# Nanobody variants against a Synechococcus DUF3764 protein

The target is a DUF3764 domain-containing protein from unclassified Synechococcus.

Target sequence: MSVLVMTVTTVITLKINVPFSEWVKSFDSDLGAQRHAEFGIKPLYRGVSKADRSKIVVIHQAPEGAADAFIQKYGEWISSHGVDLSTAEVGEWLEE

Starting nanobody, numbered sequentially along the chain: EVQLVESGGGLVQAGGSLRLSCVASGITSGLDFMAWYRQPPGNERDWVATIVGDDTYYADSVKGRFTVSRDNAKNTLYLQMNSLEPEDTATYYCWDLENQIWGQGTLVTVSS

Folding the sequences together gives this model.
Amino acid sequence: MSVLVMTVTTVITLKINVPFSEWVKSFDSDLGAQRHAEFGIKPLYRGVSKADRSKIVVIHQAPEGAADAFIQKYGEWISSHGVDLSTAEVGEWLEE
Amino acid sequence: EVQLVESGGGLVQAGGSLRLSCVASGITSGLDFMAWYRQPPGNERDWVATIVGDDTYYADSVKGRFTVSRDNAKNTLYLQMNSLEPEDTATYYCWDLENQIWGQGTLVTVSS
């Protein structure tokens, strides 16, 4: 039986060292959109914690493993826009 | 083991068309998550197009001119390239994300 590529919902929390409005410019940029599309990543949500303005959440729909591959390839770019990748917590959630 | 072999490259005049093929062997999951990249002479490898299930994605520089598709019965990924420009000159590679392997590449030269 063939192994099929699964779509997962990926929830990522991480810390930023710039204001949310500045980080959003990179996340919403044309370059950001192309880099997500390269890995089949569909951004669903981006937000900042009400209690801690340096903590953000990102939610994707993506093929299993695509978020990890994206971070591996573009980690320097992600960090250059204020993300502390050492704080990243990644969870993959299945849709029934 | 998985192997990818690209073909269909060659010399073409600007405005012309080519279709590249990427034949896969040893694939057990089909061609569900595949991509095309290209490496222009003296430059780094650039993303061209991705296919995931039935969804396709394109770099802005090729959108509207290139179409990725697959034929699972032949284990073959295709890249149809239309309205070619000299800037499309590159070695084209297919990539299988799931198995993390590259093909050997096929050269496309677009003359003006």
């Amino acid at each position: 039986m063939s192994v099929l590529v699964m779509t997962v919902t990926t929830v990522i929390t991480l810390k930023i060292n710039v204001p949310f409005s500045e980080w959003v410019k990179s996340f919403d940029s044309d370059l950001g959109a192309q880099r997500h599309a390269e890995f089949g990543i569909k951004p669903l949500y981006r937000g900042v914690s009400k209690a801690d303005r340096s903590k953000i959440v990102v939610i994707h729909q993506a093929p299993e493993g695509a978020a990890d591959a994206f971070i591996q390839k573009y980690g320097e770019w992600i960090s250059s826009h204020g993300v502390d990748l050492s704080t990243a917590e990644v969870g993959e959630w299945l849709e029934e | 083991e998985v192997q990818l072999v690209e073909s269909g490259g060659g010399l073409v005049q600007a405005g012309g068309s080519l279709r590249l093929s990427c034949v896969a062997s040893g694939i057990t999951s089909g061609l569900d998550f595949m991509a095309w990249y290209r490496q222009p002479p003296g430059n780094e490898r650039d993303w061209v197009a991705t296919i995931v299930g039935d969804d396709t994605y394109y770099a802005d520089s090729v959108k509207g001119r290139f179409t990725v598709s697959r034929d699972n019965a032949k284990n073959t990924l295709y890249l149809q390239m239309n309205s070619l420009e000299p800037e499309d000159t590159a070695t084209y590679y297919c990539w299988d994300l799931e198995n993390q392997i590259w093909g050997q590449g096929t050269l496309v030269t677009v003359s003006s």

Every structure and binding outcome here comes from prediction, and none has been measured.

## Variant 1

Binder F33 rests against target V5, F39, P63 and A66, while binder A59 grazes target Q34. What follows from F to H at position 33 with A to T at position 59?

Prediction: The variant ranks lower than the start, which remains the incumbent. H33 keeps only target V5 and P63. T59 hydrogen-bonds to target Q34, but binder D60 loses its hold there. A more polar ring may suit the hydrophobic patch poorly, though either edit could be responsible.

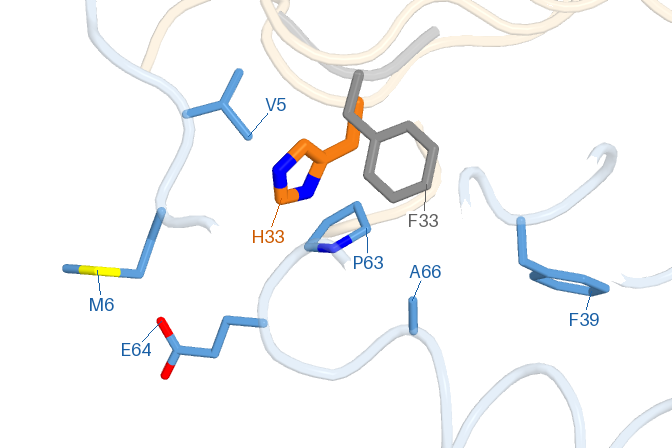
F to H at position 33 near target V5, F39 and P63, with the old side chain gray, the new orange and target residues blue. Each close-up shows one of several predicted models, with close polar atoms joined by dashes; the text counts only contacts that most of the models share.

## Variant 2

Binder S29 has no steady partner, and F33 covers the patch around target F39. How does S to G at position 29 fare with F to R at position 33?

Prediction: Binding is predicted to weaken sharply, and the nanobody cannot be placed reliably. Burying a charge among hydrophobic groups is a plausible cause, although glycine may also loosen CDR1.

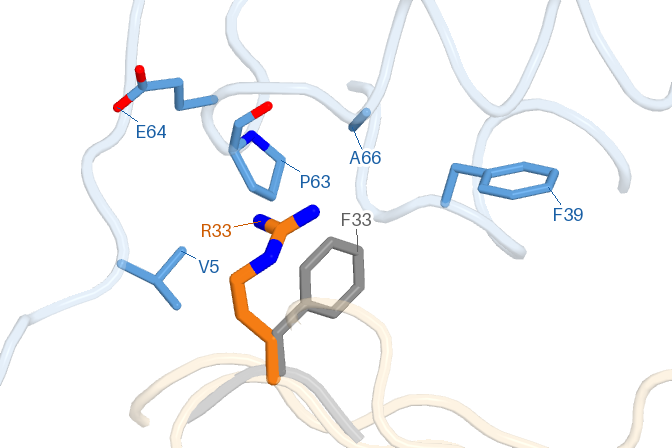
F to R at position 33, overlaid on the incumbent's pose near target V5, F39 and P63.

## Variant 3

Binder A59 only brushes target Q34. What does A to G at position 59 do?

Prediction: The ranking hardly moves. Glycine makes the same marginal contact, so the methyl group seems dispensable.

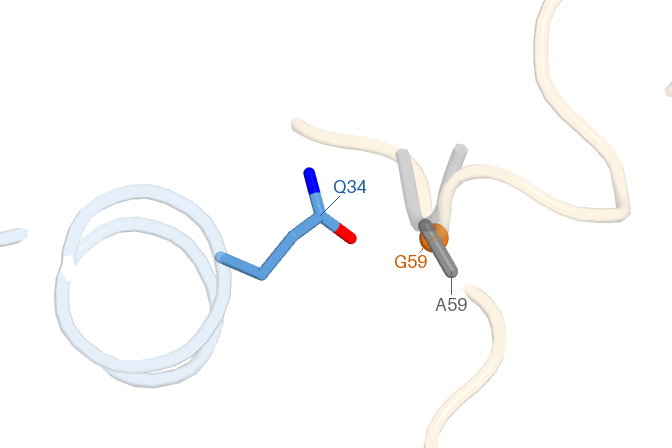
A to G at position 59 beside target Q34.

## Variant 4

The ring of binder F33 meets target V5, F39, P63 and A66. What happens with F to M at position 33?

Prediction: The edit is computed to be neutral. M33 retains target V5 and P63, binder D32 gains target V3, and the backbone of binder Y58 hydrogen-bonds to target Q34. Histidine gives up the same contacts as methionine, so that loss alone probably does not explain variant 1.

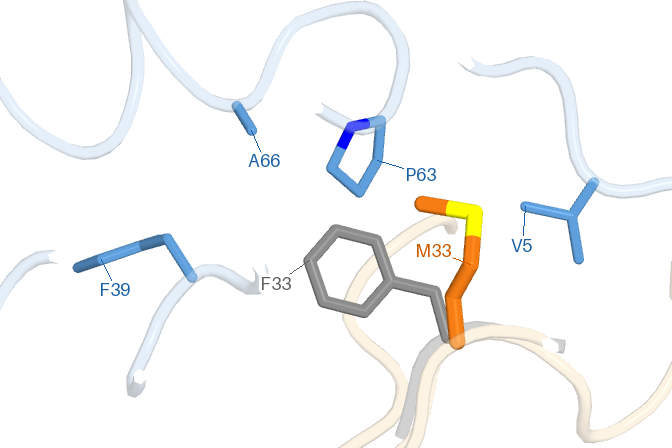
F to M at position 33 near target V5, F39, P63 and A66.

## Variant 5

Binder D32 touches target V5, and binder D55 forms a salt bridge with target K42. What comes of D to Y at position 32 and D to E at position 55?

Prediction: The variant ranks about level with the incumbent. Y32 keeps target V5 and adds a hydrogen bond to its backbone, while E55 preserves the salt bridge. Either acid apparently reaches the lysine.

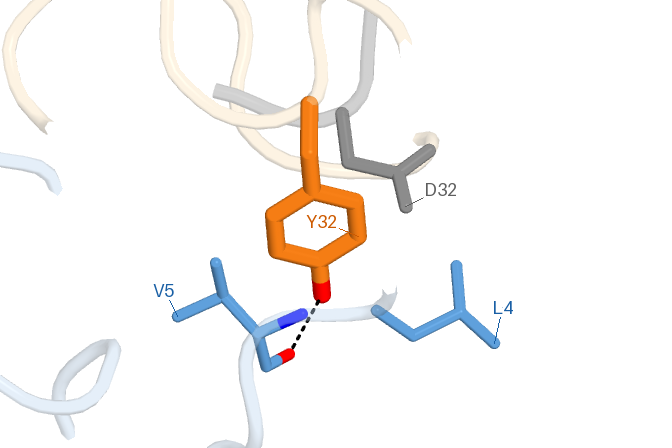
D to Y at position 32 beside target L4 and V5.

## Variant 6

Binder T50 hydrogen-bonds to the backbone of target E38, and binder Y57 lies on target A37 and G40. How do T to I at position 50 and Y to F at position 57 fare?

Prediction: The pair is computed to be strongly unfavorable, with no dependable pose. Both edits remove a hydroxyl, but only threonine's was bonded to the target, making position 50 the likelier cause.

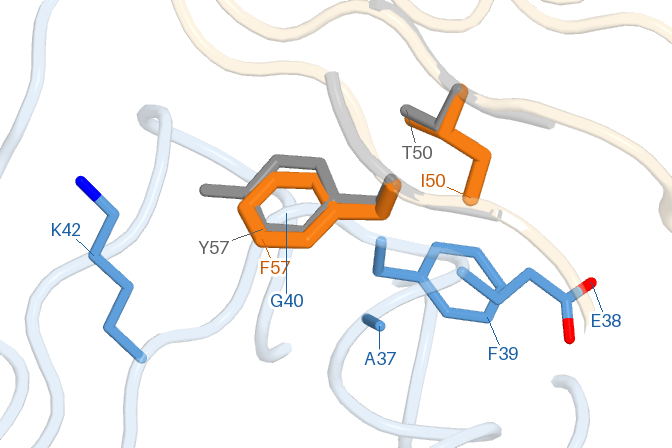
T to I at position 50 and Y to F at position 57, overlaid on the incumbent's pose near target A37, E38 and G40.

## Variant 7

Binder Y57, in CDR2, contacts target A37 and G40. What does Y to F at position 57 do alone?

Prediction: The modelled interface improves, and this variant becomes the incumbent. F57 keeps both contacts and adds target K42, perhaps because the less polar ring settles against lysine's hydrocarbon stem. This further implicates position 50 in variant 6.

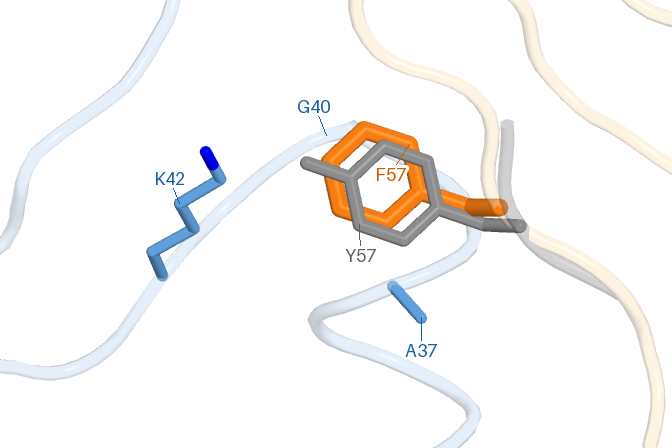
Y to F at position 57 near target A37, G40 and K42.

## Variant 8

Binder F33 now touches target V5, F39 and P63, sharing the proline with binder V52. What follows from F to L at position 33 and V to I at position 52?

Prediction: The variant ranks far lower, and no trustworthy complex emerges. Both edits preserve hydrophobicity, so shape may be the problem around target P63. Their separate effects are unknown.

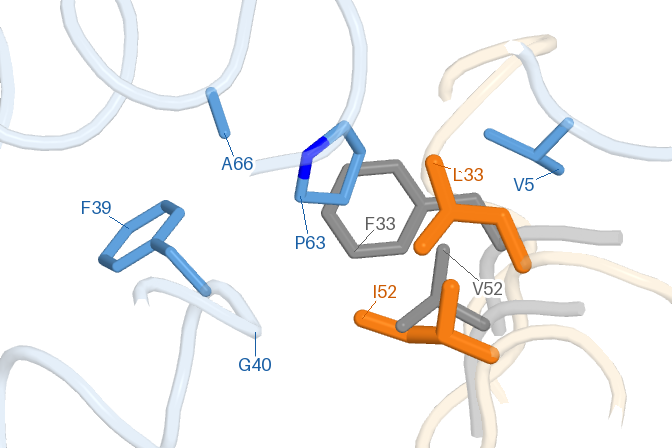
F to L at position 33 and V to I at position 52 near target V5, F39 and P63.

## Variant 9

Binder S29 skims target V3, and binder L97 in CDR3 currently lacks a stable contact. What about S to F at position 29 with L to F at position 97?

Prediction: The pair is predicted to strengthen binding, and both edits are carried forward. F29 leans on target V3, and F97 on target F39. Each ring plausibly buries more hydrophobic surface, but this comparison cannot divide the credit.

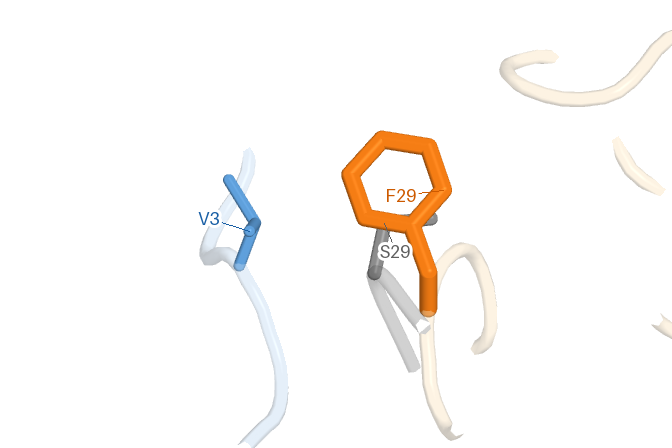
S to F at position 29 beside target V3.

## Variant 10

Binder F29 contacts target V3, and binder F57 contacts target A37, G40 and K42. What happens with F to S at position 29 and F to Y at position 57?

Prediction: Computed binding changes little, and the incumbent stays. The contacts with target V3 and K42 disappear. This variant differs from the start only by F97, suggesting that this ring supplies much of the gain so far.

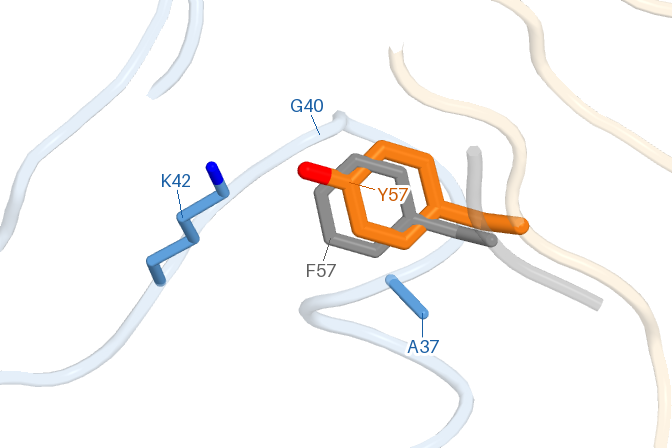
F to Y at position 57 near target A37, G40 and K42.

## Variant 11

Binder F33 sits on target V5, F39, P63 and A66, and binder E98 also meets that valine. How do F to W at position 33 and E to I at position 98 fare?

Prediction: The variant ranks higher and becomes the incumbent. W33 keeps all the packing and hydrogen-bonds to the backbone of target F39, while I98 scarcely reaches target V5. The indole NH, a donor that phenylalanine lacks, offers a likely explanation, but neither edit is tested alone.

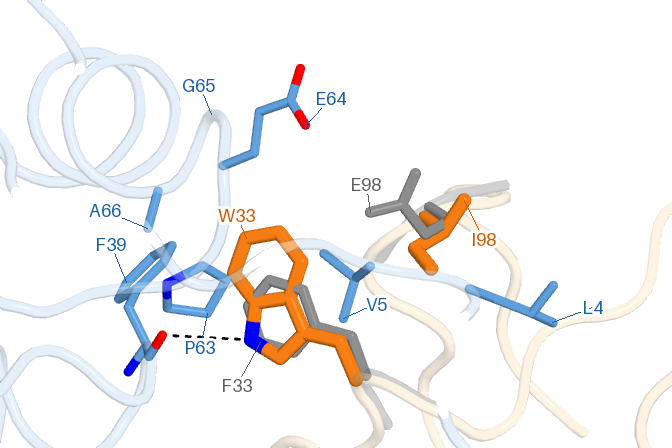
F to W at position 33 and E to I at position 98 near target V5, F39, P63 and A66.

## Variant 12

Binder D32 now lies against target L4 and V5, hydrogen-bonding to the latter's backbone. What does D to Y at position 32 do here?

Prediction: The edit is computed to make little difference. Y32 touches target V5 and M6 and hydrogen-bonds to the backbone and side chain of target T7. Binder F29 gains target S2, and target V5 trades binder W33 for I98. These rearrangements may offset one another.

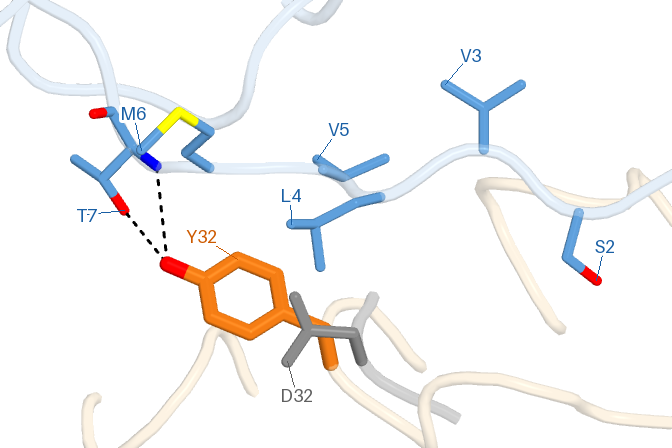
D to Y at position 32 along target L4, V5, M6 and T7.

## Variant 13

Binder A59 is just within reach of target Q34. What comes of A to L at position 59?

Prediction: The ranking holds roughly steady. L59 presses on target Q34, while binder D60 loses its packing and hydrogen bonds there. One interaction seems to replace another.

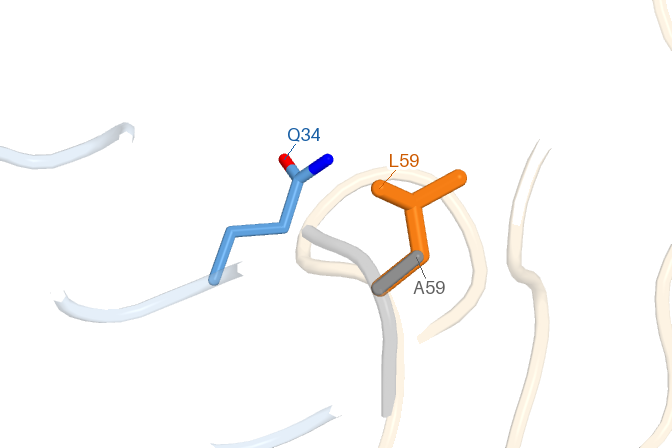
A to L at position 59 beside target Q34.

## Variant 14

Binder G53 makes no lasting target contact. How does G to L at position 53 fare?

Prediction: Modelled binding stays much the same. L53 and binder I98 gain contact with target V5, but binder D32 loses target L4 and its hydrogen bond to target V5, which may cancel the benefit.

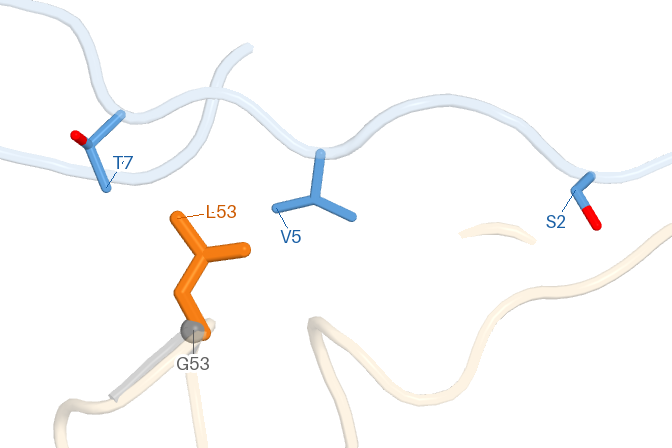
G to L at position 53 near target S2, V5 and T7.

## Variant 15

Binder T50 sits against target E38 and hydrogen-bonds to its backbone. What does T to V at position 50 do?

Prediction: The modelled interface deteriorates severely. The pose shifts, with V50 on target A37 and binder D32 detached from target L4 and V5. New contacts from binder W33 to target G40 and Q61, and binder F97 to target E38, do not compensate. Valine is nearly threonine's size, so the missing hydroxyl is the probable cause, consistent with variant 6.

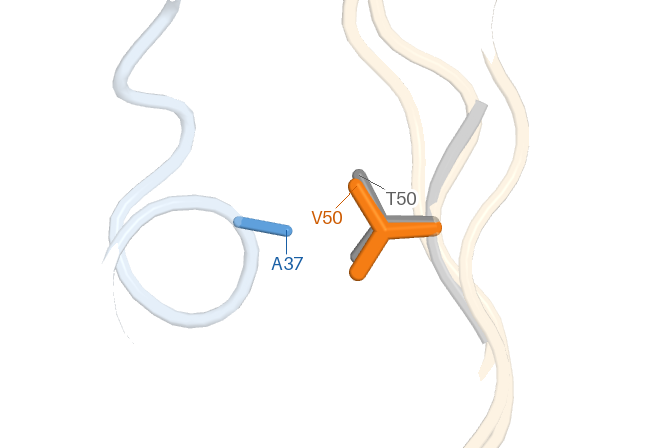
T to V at position 50 near target A37, with the incumbent overlaid on the variant's pose.

## Variant 16

Binder F97 rests on target F39. What follows from F to D at position 97?

Prediction: The edit is predicted to weaken binding greatly. D97 finds no steady partner. Binder W33 and D60 lose hydrogen bonds to target F39 and Q34 respectively, and binder T50 loses its packing with target E38, although binder L31 gains target S2. A short, charged side chain probably cannot cover the target's ring, unsettling nearby contacts.

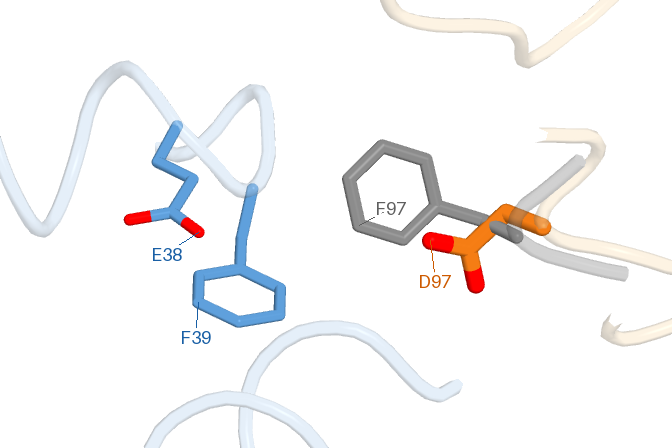
F to D at position 97 near target E38 and F39.

## Variant 17

Neither L31 nor G53 of the binder consistently touches the target. What about L to M at position 31 with G to R at position 53?

Prediction: The variant ranks about even, so the incumbent stands. M31 remains unengaged, R53 touches target L4 and hydrogen-bonds to the backbone of target V5, and binder I98 also meets that valine. The contacts do not explain the absence of a gain.

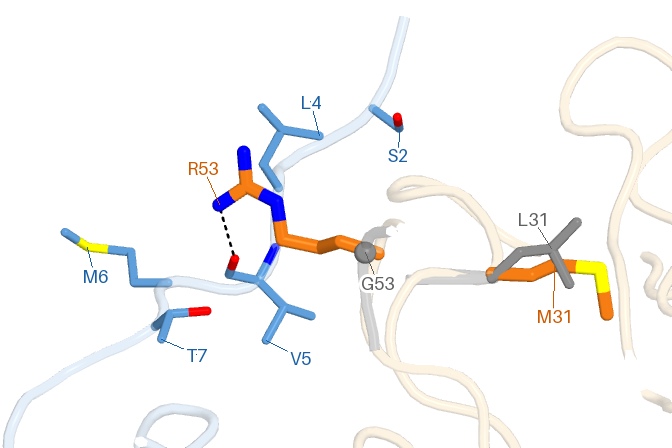
L to M at position 31 and G to R at position 53 near target L4, V5 and M6.

## The final design and what the target wants

The best design is variant 11, which ranks far higher than the start and carries the new residues F29, W33, F57, F97 and I98.

Final sequence: EVQLVESGGGLVQAGGSLRLSCVASGITFGLDWMAWYRQPPGNERDWVATIVGDDTFYADSVKGRFTVSRDNAKNTLYLQMNSLEPEDTATYYCWDFINQIWGQGTLVTVSS

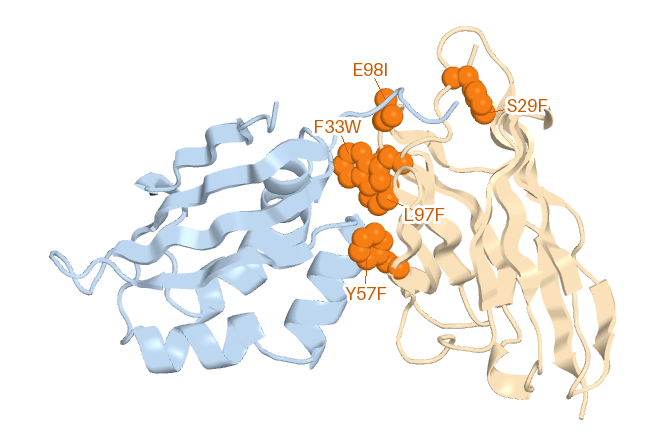
The final complex, with the target pale blue, the binder pale orange and side chains that differ from the start as orange spheres.

The predictions favor aromatic packing around target F39 combined with hydrogen bonds to the nearby backbone. On the binder, that means phenylalanine at 97 and threonine at 50, whose hydroxyl reaches the backbone of target E38. Position 33 suits a large hydrophobic side chain: methionine is tolerated, and tryptophan, introduced alongside I98, ranks best.

Around this core, binder Y37, W47 and D60 engage the target helix bearing Q34, A37 and E38, binder V52 meets target P63, and an acid at 55 pairs with target K42. Their individual importance is untested. Phenylalanine at 57 helps at first but appears less important once F97 is present. Binder positions 29, 31, 32, 53 and 59 accept some variety, with no clear reward for extra contacts.

The predictions argue most clearly against removing the hydroxyl at 50 or placing aspartate at 97. They also disfavor histidine or arginine at 33, and leucine there with isoleucine at 52, though that evidence comes only from paired edits.